Client: One lysine on the target's helical face is surrounded by a tyrosine, an asparagine and a glutamate from my nanobody. The target is an archaeal GIY-YIG domain-containing protein, possibly just one domain of it.

Target: MELLEDKMRVWLESAKFVKAIPGVYVLYNRNKDVIYIGESNNLEETFTKYVETEFEGNECKQKTQSYQREFTNNPKERQIQLIEEFKKQSGKLPSCNTEIALETH

Starting nanobody: QVKLQQSGGGLVQPGGSLRLSCAASESLDTPNIVGWYRQAPGNQRELVATIISSGRTNYADSVKGRFTISRDNAKNTVYLQMNNLEPGDTAVYYCNLILFYEDSDIVEYWGQGTQVTVSS

The two are predicted to dock like this:
Amino acid sequence: MELLEDKMRVWLESAKFVKAIPGVYVLYNRNKDVIYIGESNNLEETFTKYVETEFEGNECKQKTQSYQREFTNNPKERQIQLIEEFKKQSGKLPSCNTEIALETH
Amino acid sequence: QVKLQQSGGGLVQPGGSLRLSCAASESLDTPNIVGWYRQAPGNQRELVATIISSGRTNYADSVKGRFTISRDNAKNTVYLQMNNLEPGDTAVYYCNLILFYEDSDIVEYWGQGTQVTVSS
Repeated sequence: MELLEDKMRVWLESAKFVKAIPGVYVLYNRNKDVIYIGESNNLEETFTKYVETEFEGNECKQKTQSYQREFTNNPKERQIQLIEEFKKQSGKLPSCNTEIALETH
Repeated sequence: QVKLQQSGGGLVQPGGSLRLSCAASESLDTPNIVGWYRQAPGNQRELVATIISSGRTNYADSVKGRFTISRDNAKNTVYLQMNNLEPGDTAVYYCNLILFYEDSDIVEYWGQGTQVTVSS
């Protein structure tokens, strides 16, 4: 399901144009499943790094096809709320929010 | 690794009260979510209540008004106060901790489980 009120945005088309503002983001795979819920003090810096490094080599996040973002001055708190809501709805954490990202070491 | 030590369960009559405790082996100053889940025989594990590090709480509809989740940060402990207990509250209760590290992704821990039995 869509976790944010933002429209669903295509990663390859628009990720590079996100504003340099604090916020949260939700990554979706091609089936529109939530795969990652993130926060950033500067969304542009975070998204630019993801684009330039193919998600820092994280194979889970590389399945991203679309995303939503929301601007907030309290991105960590908002991320916690979204994770809580997702776990309430789905019974689990998003697949890419776990420690298994260590595979890219 | 964080260990979660649960205590406070037991046998109680309908209408009675119990307080469950979940003590973390490390400080809960890191942003976190603590939750209580329960599983009765033959059922899937279900969410009971959550509290996030900022203090916001959420409850399953079946326990609203009867259960209260709270935390004592000085003791790294989260509590579930269960009042007006009903036989339908009989289950194994599990504490769940989700930690949000700065450089790492989210890490999840589970407690060992505590039996609560409400016998009519």

How do the two fit together?

Consultant: Every structure and binding effect here is computed, not measured. Numbering sequentially along each chain, that lysine is target Lys87. The same face carries hydrophobic Ile80 and Ile83 and acidic Glu77 and Glu84. The binder's CDR1 and CDR2 lie against it, while CDR3 also reaches a target loop around Leu93 and the nearby Asn97.

Client: Taking the starting nanobody as the working design, what does Ile106→Thr in CDR3 do?

Consultant: Predicted binding is reduced. Isoleucine rests against target Ile83 and Asn97, with a backbone hydrogen bond to the latter. Threonine keeps that bond and adds another but loses Ile83, which suggests that hydrophobic contact is worth more here.

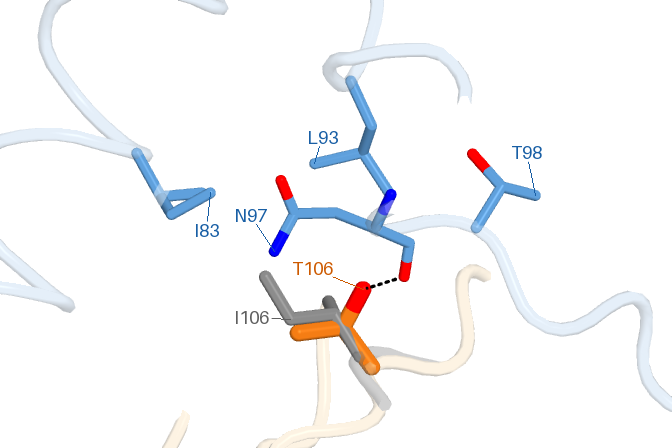
Ile106→Thr near target Ile83 and Asn97, with the old side chain gray, the new one orange and target residues blue. Only one of the repeated predictions is pictured each time, with dashes for its possible hydrogen bonds; the description keeps to bonds found in a majority of the models.

Client: And Ile106→Gly + Val107→Asp?

Consultant: The calculation strongly disfavors this mutant and finds no reliable pose. Glycine has no side chain to offer target Ile83, although the charge replacing Val107, which has no steady target partner, may also contribute.

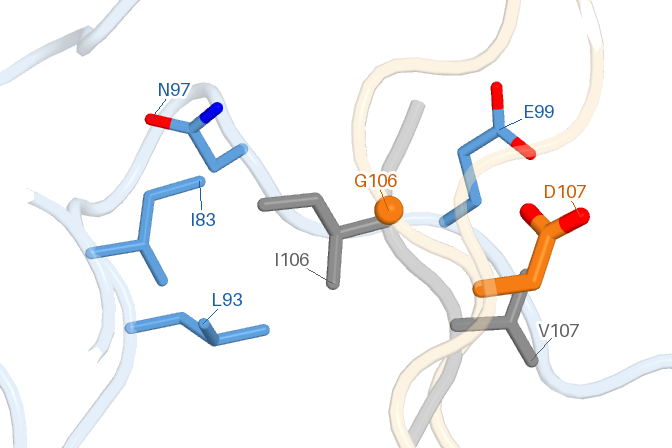
Ile106→Gly + Val107→Asp near target Ile83, Leu93 and Asn97.

Client: What about Ile52→Tyr in CDR2 + Asp105→Asn in CDR3?

Consultant: The pair is predicted to be very damaging, leaving the binding mode uncertain. Originally Ile52 meets target Ile80, and Asp105 meets target Asn97. A bulky ring may not fit beside Ile80, but the two effects cannot be separated.

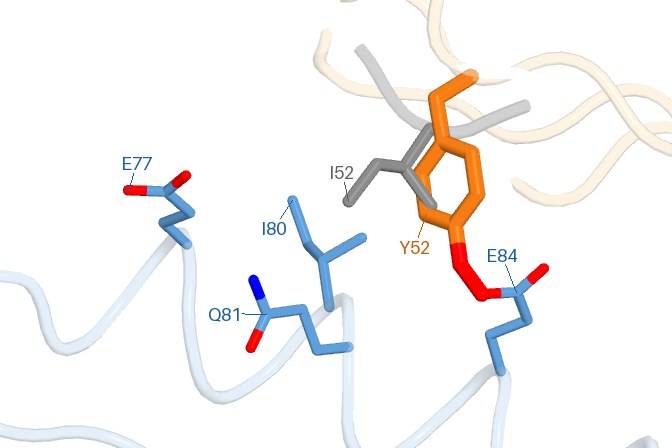
Ile52→Tyr near target Ile80 and Glu84.

Client: How does Asn96→Asp, at the base of CDR3, fare?

Consultant: Predicted binding is improved. The hydrogen bond to target Lys87 becomes a salt bridge. Aspartate is nearly the same shape as asparagine, so the gain probably comes from its charge. This mutant becomes the working design.

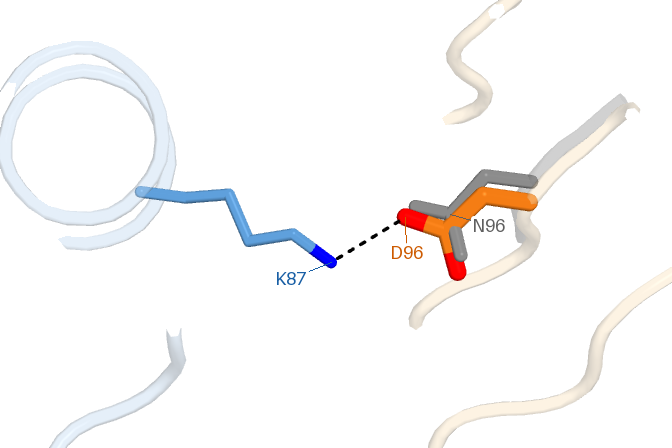
Asn96→Asp beside target Lys87.

Client: What happens with Asn32→Glu in CDR1 + Ile52→Asp?

Consultant: The modelled interface deteriorates sharply, and no dependable pose emerges. In the working design, Asn32 grazes target Ile80, while Ile52 lies against Ile80 and Glu84. Both substitutions bring negative charge toward a greasy residue flanked by glutamates, a likely mismatch.

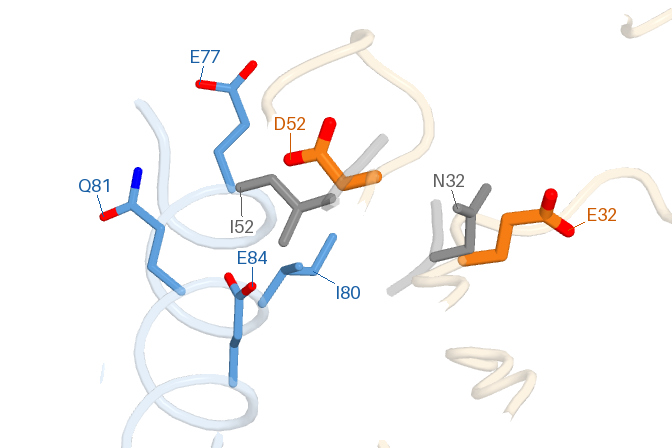
Asn32→Glu + Ile52→Asp near target Glu77, Ile80 and Glu84.

Client: And Arg56→Lys in CDR2 + Ile106→Leu?

Consultant: The calculation favors them, and both enter the working design. Lysine only brushes target Gln81, as arginine does. Leucine keeps the Ile83 and Asn97 contacts and also reaches target Leu93. Binder Ile98 meets Leu93 too, and binder Ser104 gains hydrogen bonds to target Gln79 and Asn97. The contacts point toward leucine, though its effect is not isolated.

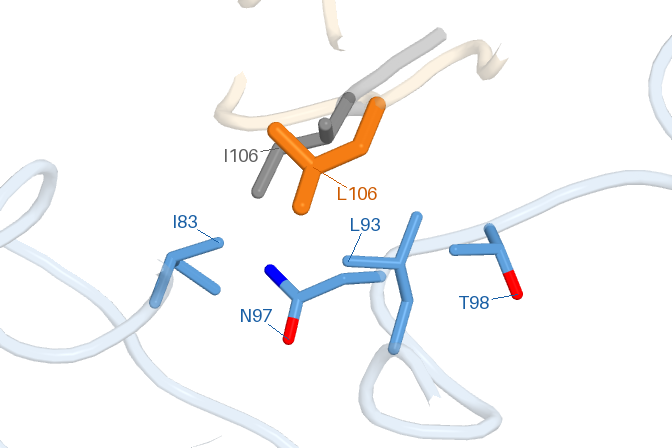
Ile106→Leu near target Ile83, Leu93 and Asn97.

Client: What does Asp96→Asn + Leu106→Ala give?

Consultant: Predicted binding is greatly reduced. The salt bridge to target Lys87 reverts to a hydrogen bond. Alanine stays with target Asn97 but appears too short to reach Ile83 or Leu93.

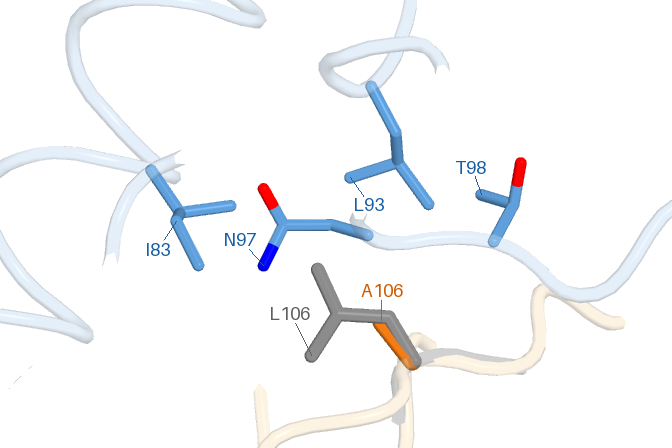
Leu106→Ala near target Ile83, Leu93 and Asn97.

Client: How about Asp96→Asn + Leu106→Ile?

Consultant: This mutant is strongly disfavored by the calculation. It gives up the salt bridge to target Lys87, the contact from position 106 to target Leu93, and the hydrogen bonds from binder Ser104. Only Lys56 distinguishes it from the starting nanobody, so that lysine seems to offer little alone.

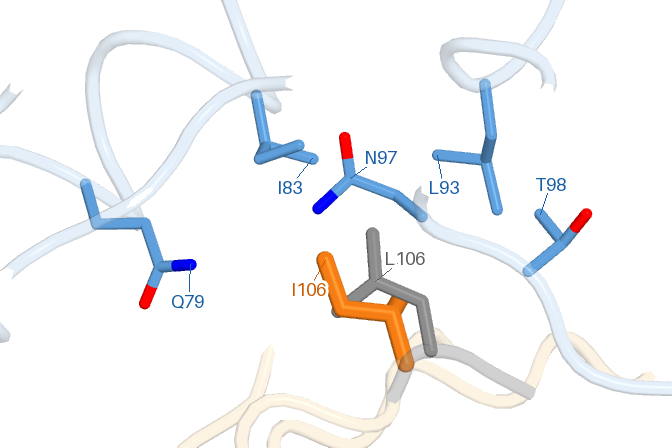
Leu106→Ile near target Gln79, Ile83 and Leu93.

Client: What about Ser104→Val + Leu106→Asn, both in CDR3?

Consultant: The modelled interface deteriorates badly, with no trustworthy placement of the nanobody. Valine lacks the hydroxyl that serine offers target Gln79, and asparagine puts a polar amide where leucine meets target Ile83 and Leu93. Either could be responsible.

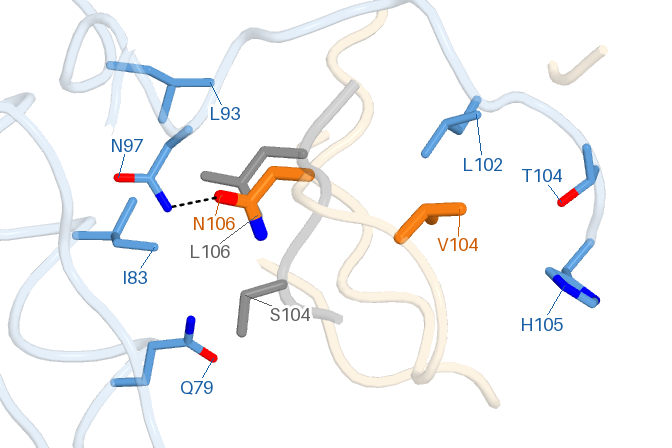
Ser104→Val + Leu106→Asn near target Gln79, Ile83 and Leu93.

Client: And Ile33→Leu in CDR1 + Asp105→Pro?

Consultant: The modelled interface improves, so both are carried forward. Where aspartate only skims target Asn97, proline settles against target Thr98 and Ile100, and may also stiffen CDR3. Leu33 keeps target Glu84 but loses Ile80 and Ile83. Elsewhere, binder Lys56 gains a salt bridge to target Glu77, while binder Ser104 loses its hydrogen bonds. Neither substitution can take sole credit.

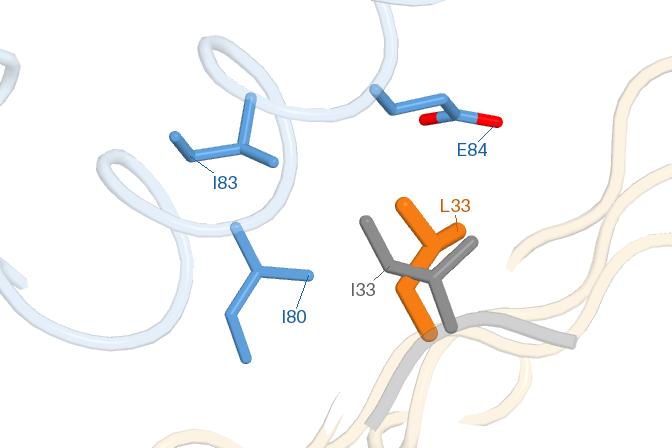
Ile33→Leu near target Ile80, Ile83 and Glu84.

Client: What is the effect of Pro105→Asp + Leu106→Ala?

Consultant: It is predicted to be severely damaging. Position 105 lets go of target Thr98 and Ile100, and alanine retains only the backbone bond to target Asn97. That bond alone seems unable to replace the side-chain packing.

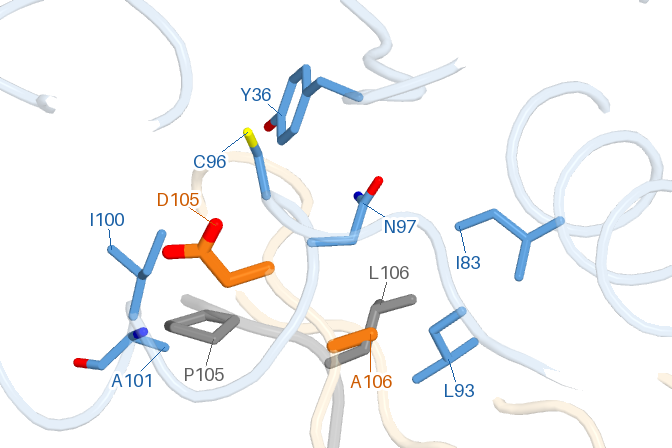
Pro105→Asp + Leu106→Ala near target Ile83, Leu93, Asn97 and Ile100.

Client: How does Leu106→Tyr do?

Consultant: Predicted binding is much reduced. Tyrosine keeps target Ile83 and Asn97 and hydrogen-bonds to Gln79, but misses Leu93. Binder Phe100 also loses target Gln79, and binder Glu108 loses Leu93. The ring appears to disturb its neighbours, so shape probably matters as well as size.

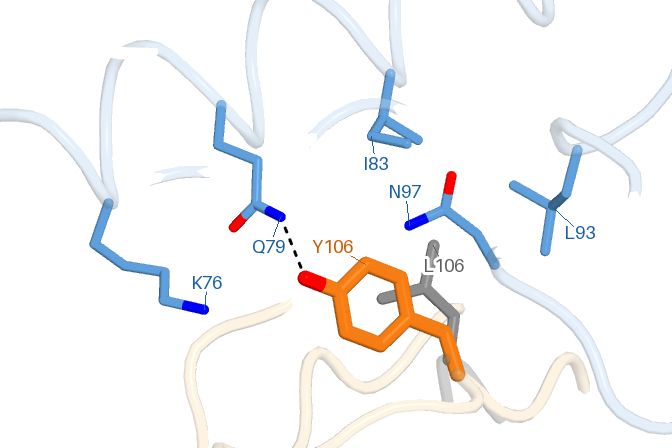
Leu106→Tyr near target Gln79, Ile83 and Leu93.

Client: What about Asn58→Leu in CDR2 + Phe100→Tyr in CDR3?

Consultant: The calculation heavily disfavors the pair and cannot settle on a pose. Leucine cannot make asparagine's hydrogen bond to target Glu84. Tyrosine adds a hydroxyl to a ring nestled against target Gln79, Ile80 and Ile83. Which matters more is unresolved.

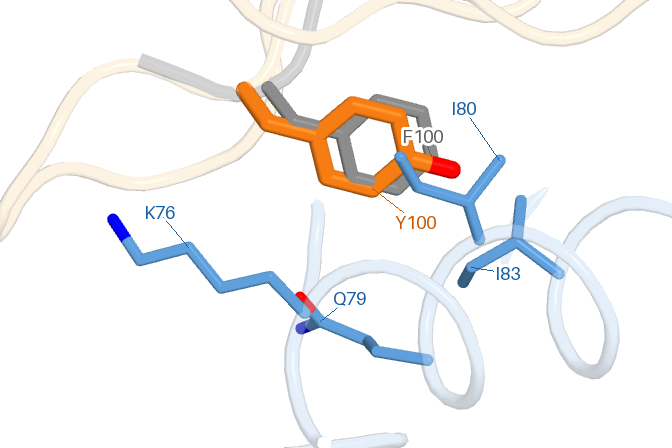
Phe100→Tyr near target Gln79, Ile80 and Ile83.

Client: And Lys56→Arg + Pro105→Asp?

Consultant: Predicted binding is reduced. Arginine trades the salt bridge with target Glu77 for a hydrogen bond to Gln81, and aspartate gives up target Thr98 and Ile100. Binder Leu47 also parts from target Lys88. The loss is milder than with Pro105→Asp + Leu106→Ala, consistent with an important role for Leu106.

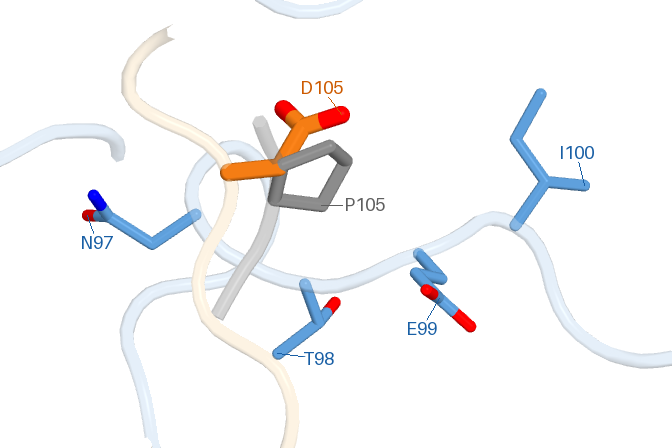
Pro105→Asp near target Asn97, Thr98 and Ile100.

Client: What does Phe100→Ser do?

Consultant: The modelled interface deteriorates greatly. Serine abandons target Gln79, Ile80 and Ile83 and hardly reaches Lys76. Binder Lys56, Pro105 and Leu106 lose contacts too, suggesting that the phenyl ring helps seat the whole nanobody.

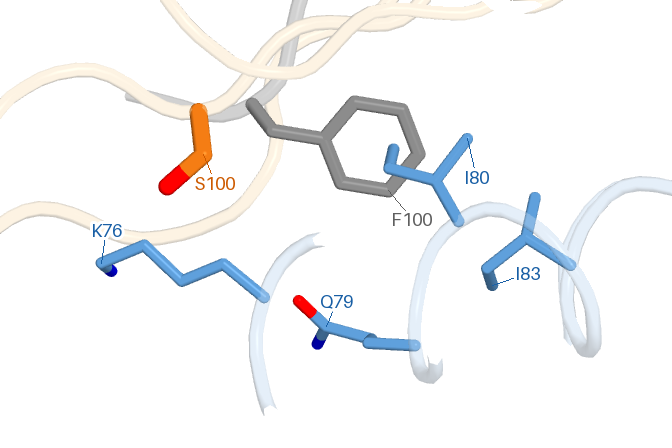
Phe100→Ser near target Lys76, Gln79, Ile80 and Ile83.

Client: How about Asn58→Asp + Asp96→Leu?

Consultant: Predicted binding is essentially unchanged, and the working design stays. Asp58 swaps a hydrogen bond with target Glu84 for an awkward pairing of like charges, but gains a salt bridge to target Lys88. Leu96 lies along target Lys87 in place of the salt bridge there. Gains and losses may cancel.

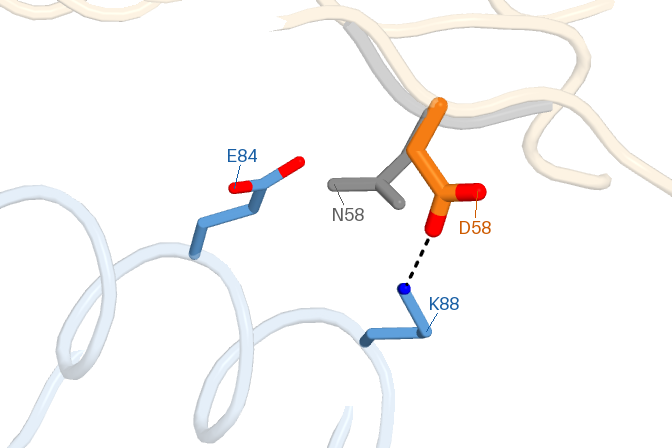
Asn58→Asp near target Glu84 and Lys88.

Client: And Asn32→Gly + Leu33→Asn?

Consultant: These are predicted to be highly damaging, with no credible pose. The working design's Asn32 has only a glancing contact with target Ile80, and Leu33 leans on target Glu84. Such sparse contacts explain little, though a looser, more polar CDR1 might lose its shape.

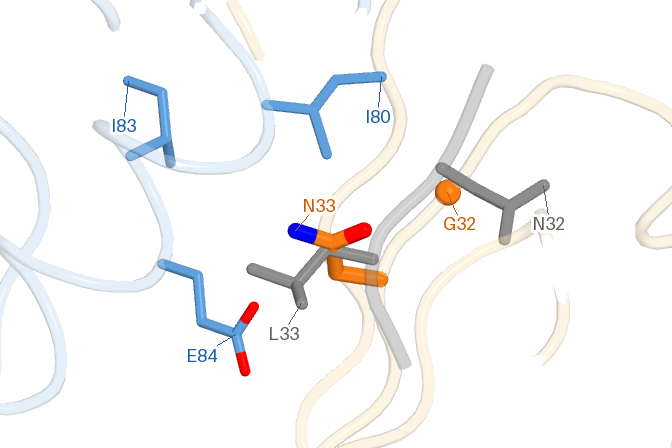
Asn32→Gly + Leu33→Asn near target Ile80, Ile83 and Glu84.

Client: What about Ile52→Leu + Phe100→Met?

Consultant: Predicted binding is sharply reduced. Leu52 still meets target Ile80, and methionine keeps Gln79 and Ile80 but misses Ile83. The salt bridge from binder Lys56 to target Glu77 also disappears. A flexible chain may be a poor stand-in for the ring, though Leu52 could share the blame.

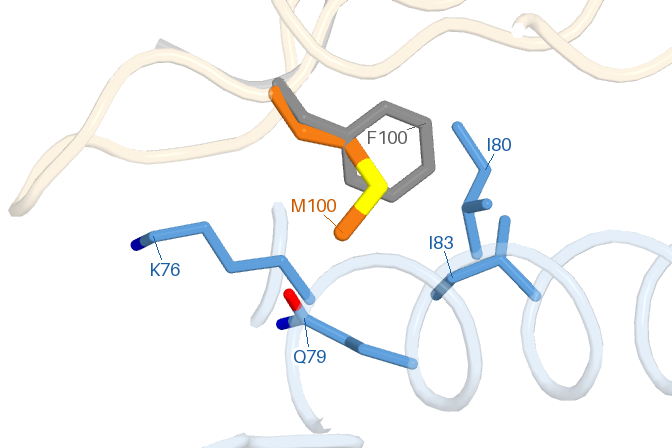
Phe100→Met near target Gln79, Ile80 and Ile83.

Client: Which design comes out best overall?

Consultant: The one carrying Ile33→Leu + Arg56→Lys + Asn96→Asp + Asp105→Pro + Ile106→Leu. Its predicted binding is greatly improved over the start, and its interface is modelled with confidence.

Final nanobody: QVKLQQSGGGLVQPGGSLRLSCAASESLDTPNLVGWYRQAPGNQRELVATIISSGKTNYADSVKGRFTISRDNAKNTVYLQMNNLEPGDTAVYYCDLILFYEDSPLVEYWGQGTQVTVSS

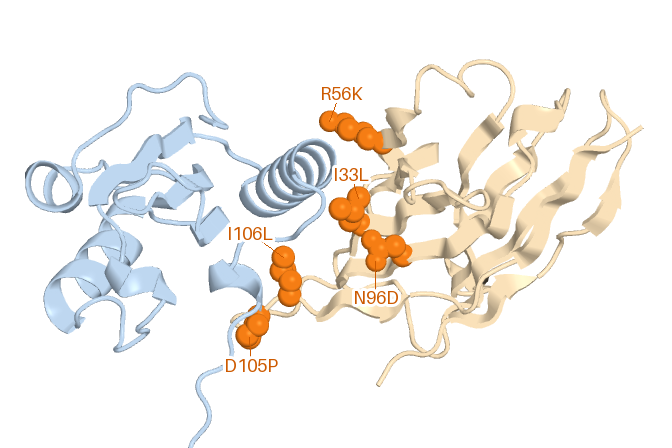
The final complex, with the target pale blue, the binder pale orange and the side chains that differ from the start as orange spheres.

Client: So what does this target want from a binder?

Consultant: The predictions favor well-fitted hydrophobic side chains at the centre: binder Phe100 against target Gln79, Ile80 and Ile83, and binder Leu106 spanning target Ile83 and Leu93 while its backbone bonds to Asn97. On evidence from paired substitutions, they also favor binder Ile52 against target Ile80 and binder Pro105 against target Thr98 and Ile100.

Around that centre they favor complementary polar groups. Binder Asp96 and Glu108 pair with target Lys87, binder Lys56 pairs with target Glu77, and binder Thr50 and Asn58 hydrogen-bond to target Glu84. Aspartate is preferred to asparagine at 96, although leucine is tolerated there alongside Asp58.

The calculations argue against small, polar or oversized residues at binder position 106, against giving up the ring at 100, and, less certainly, against acids or bulky rings at 52. An extra hydrogen bond at 106 is not predicted to make up for lost hydrophobic contact.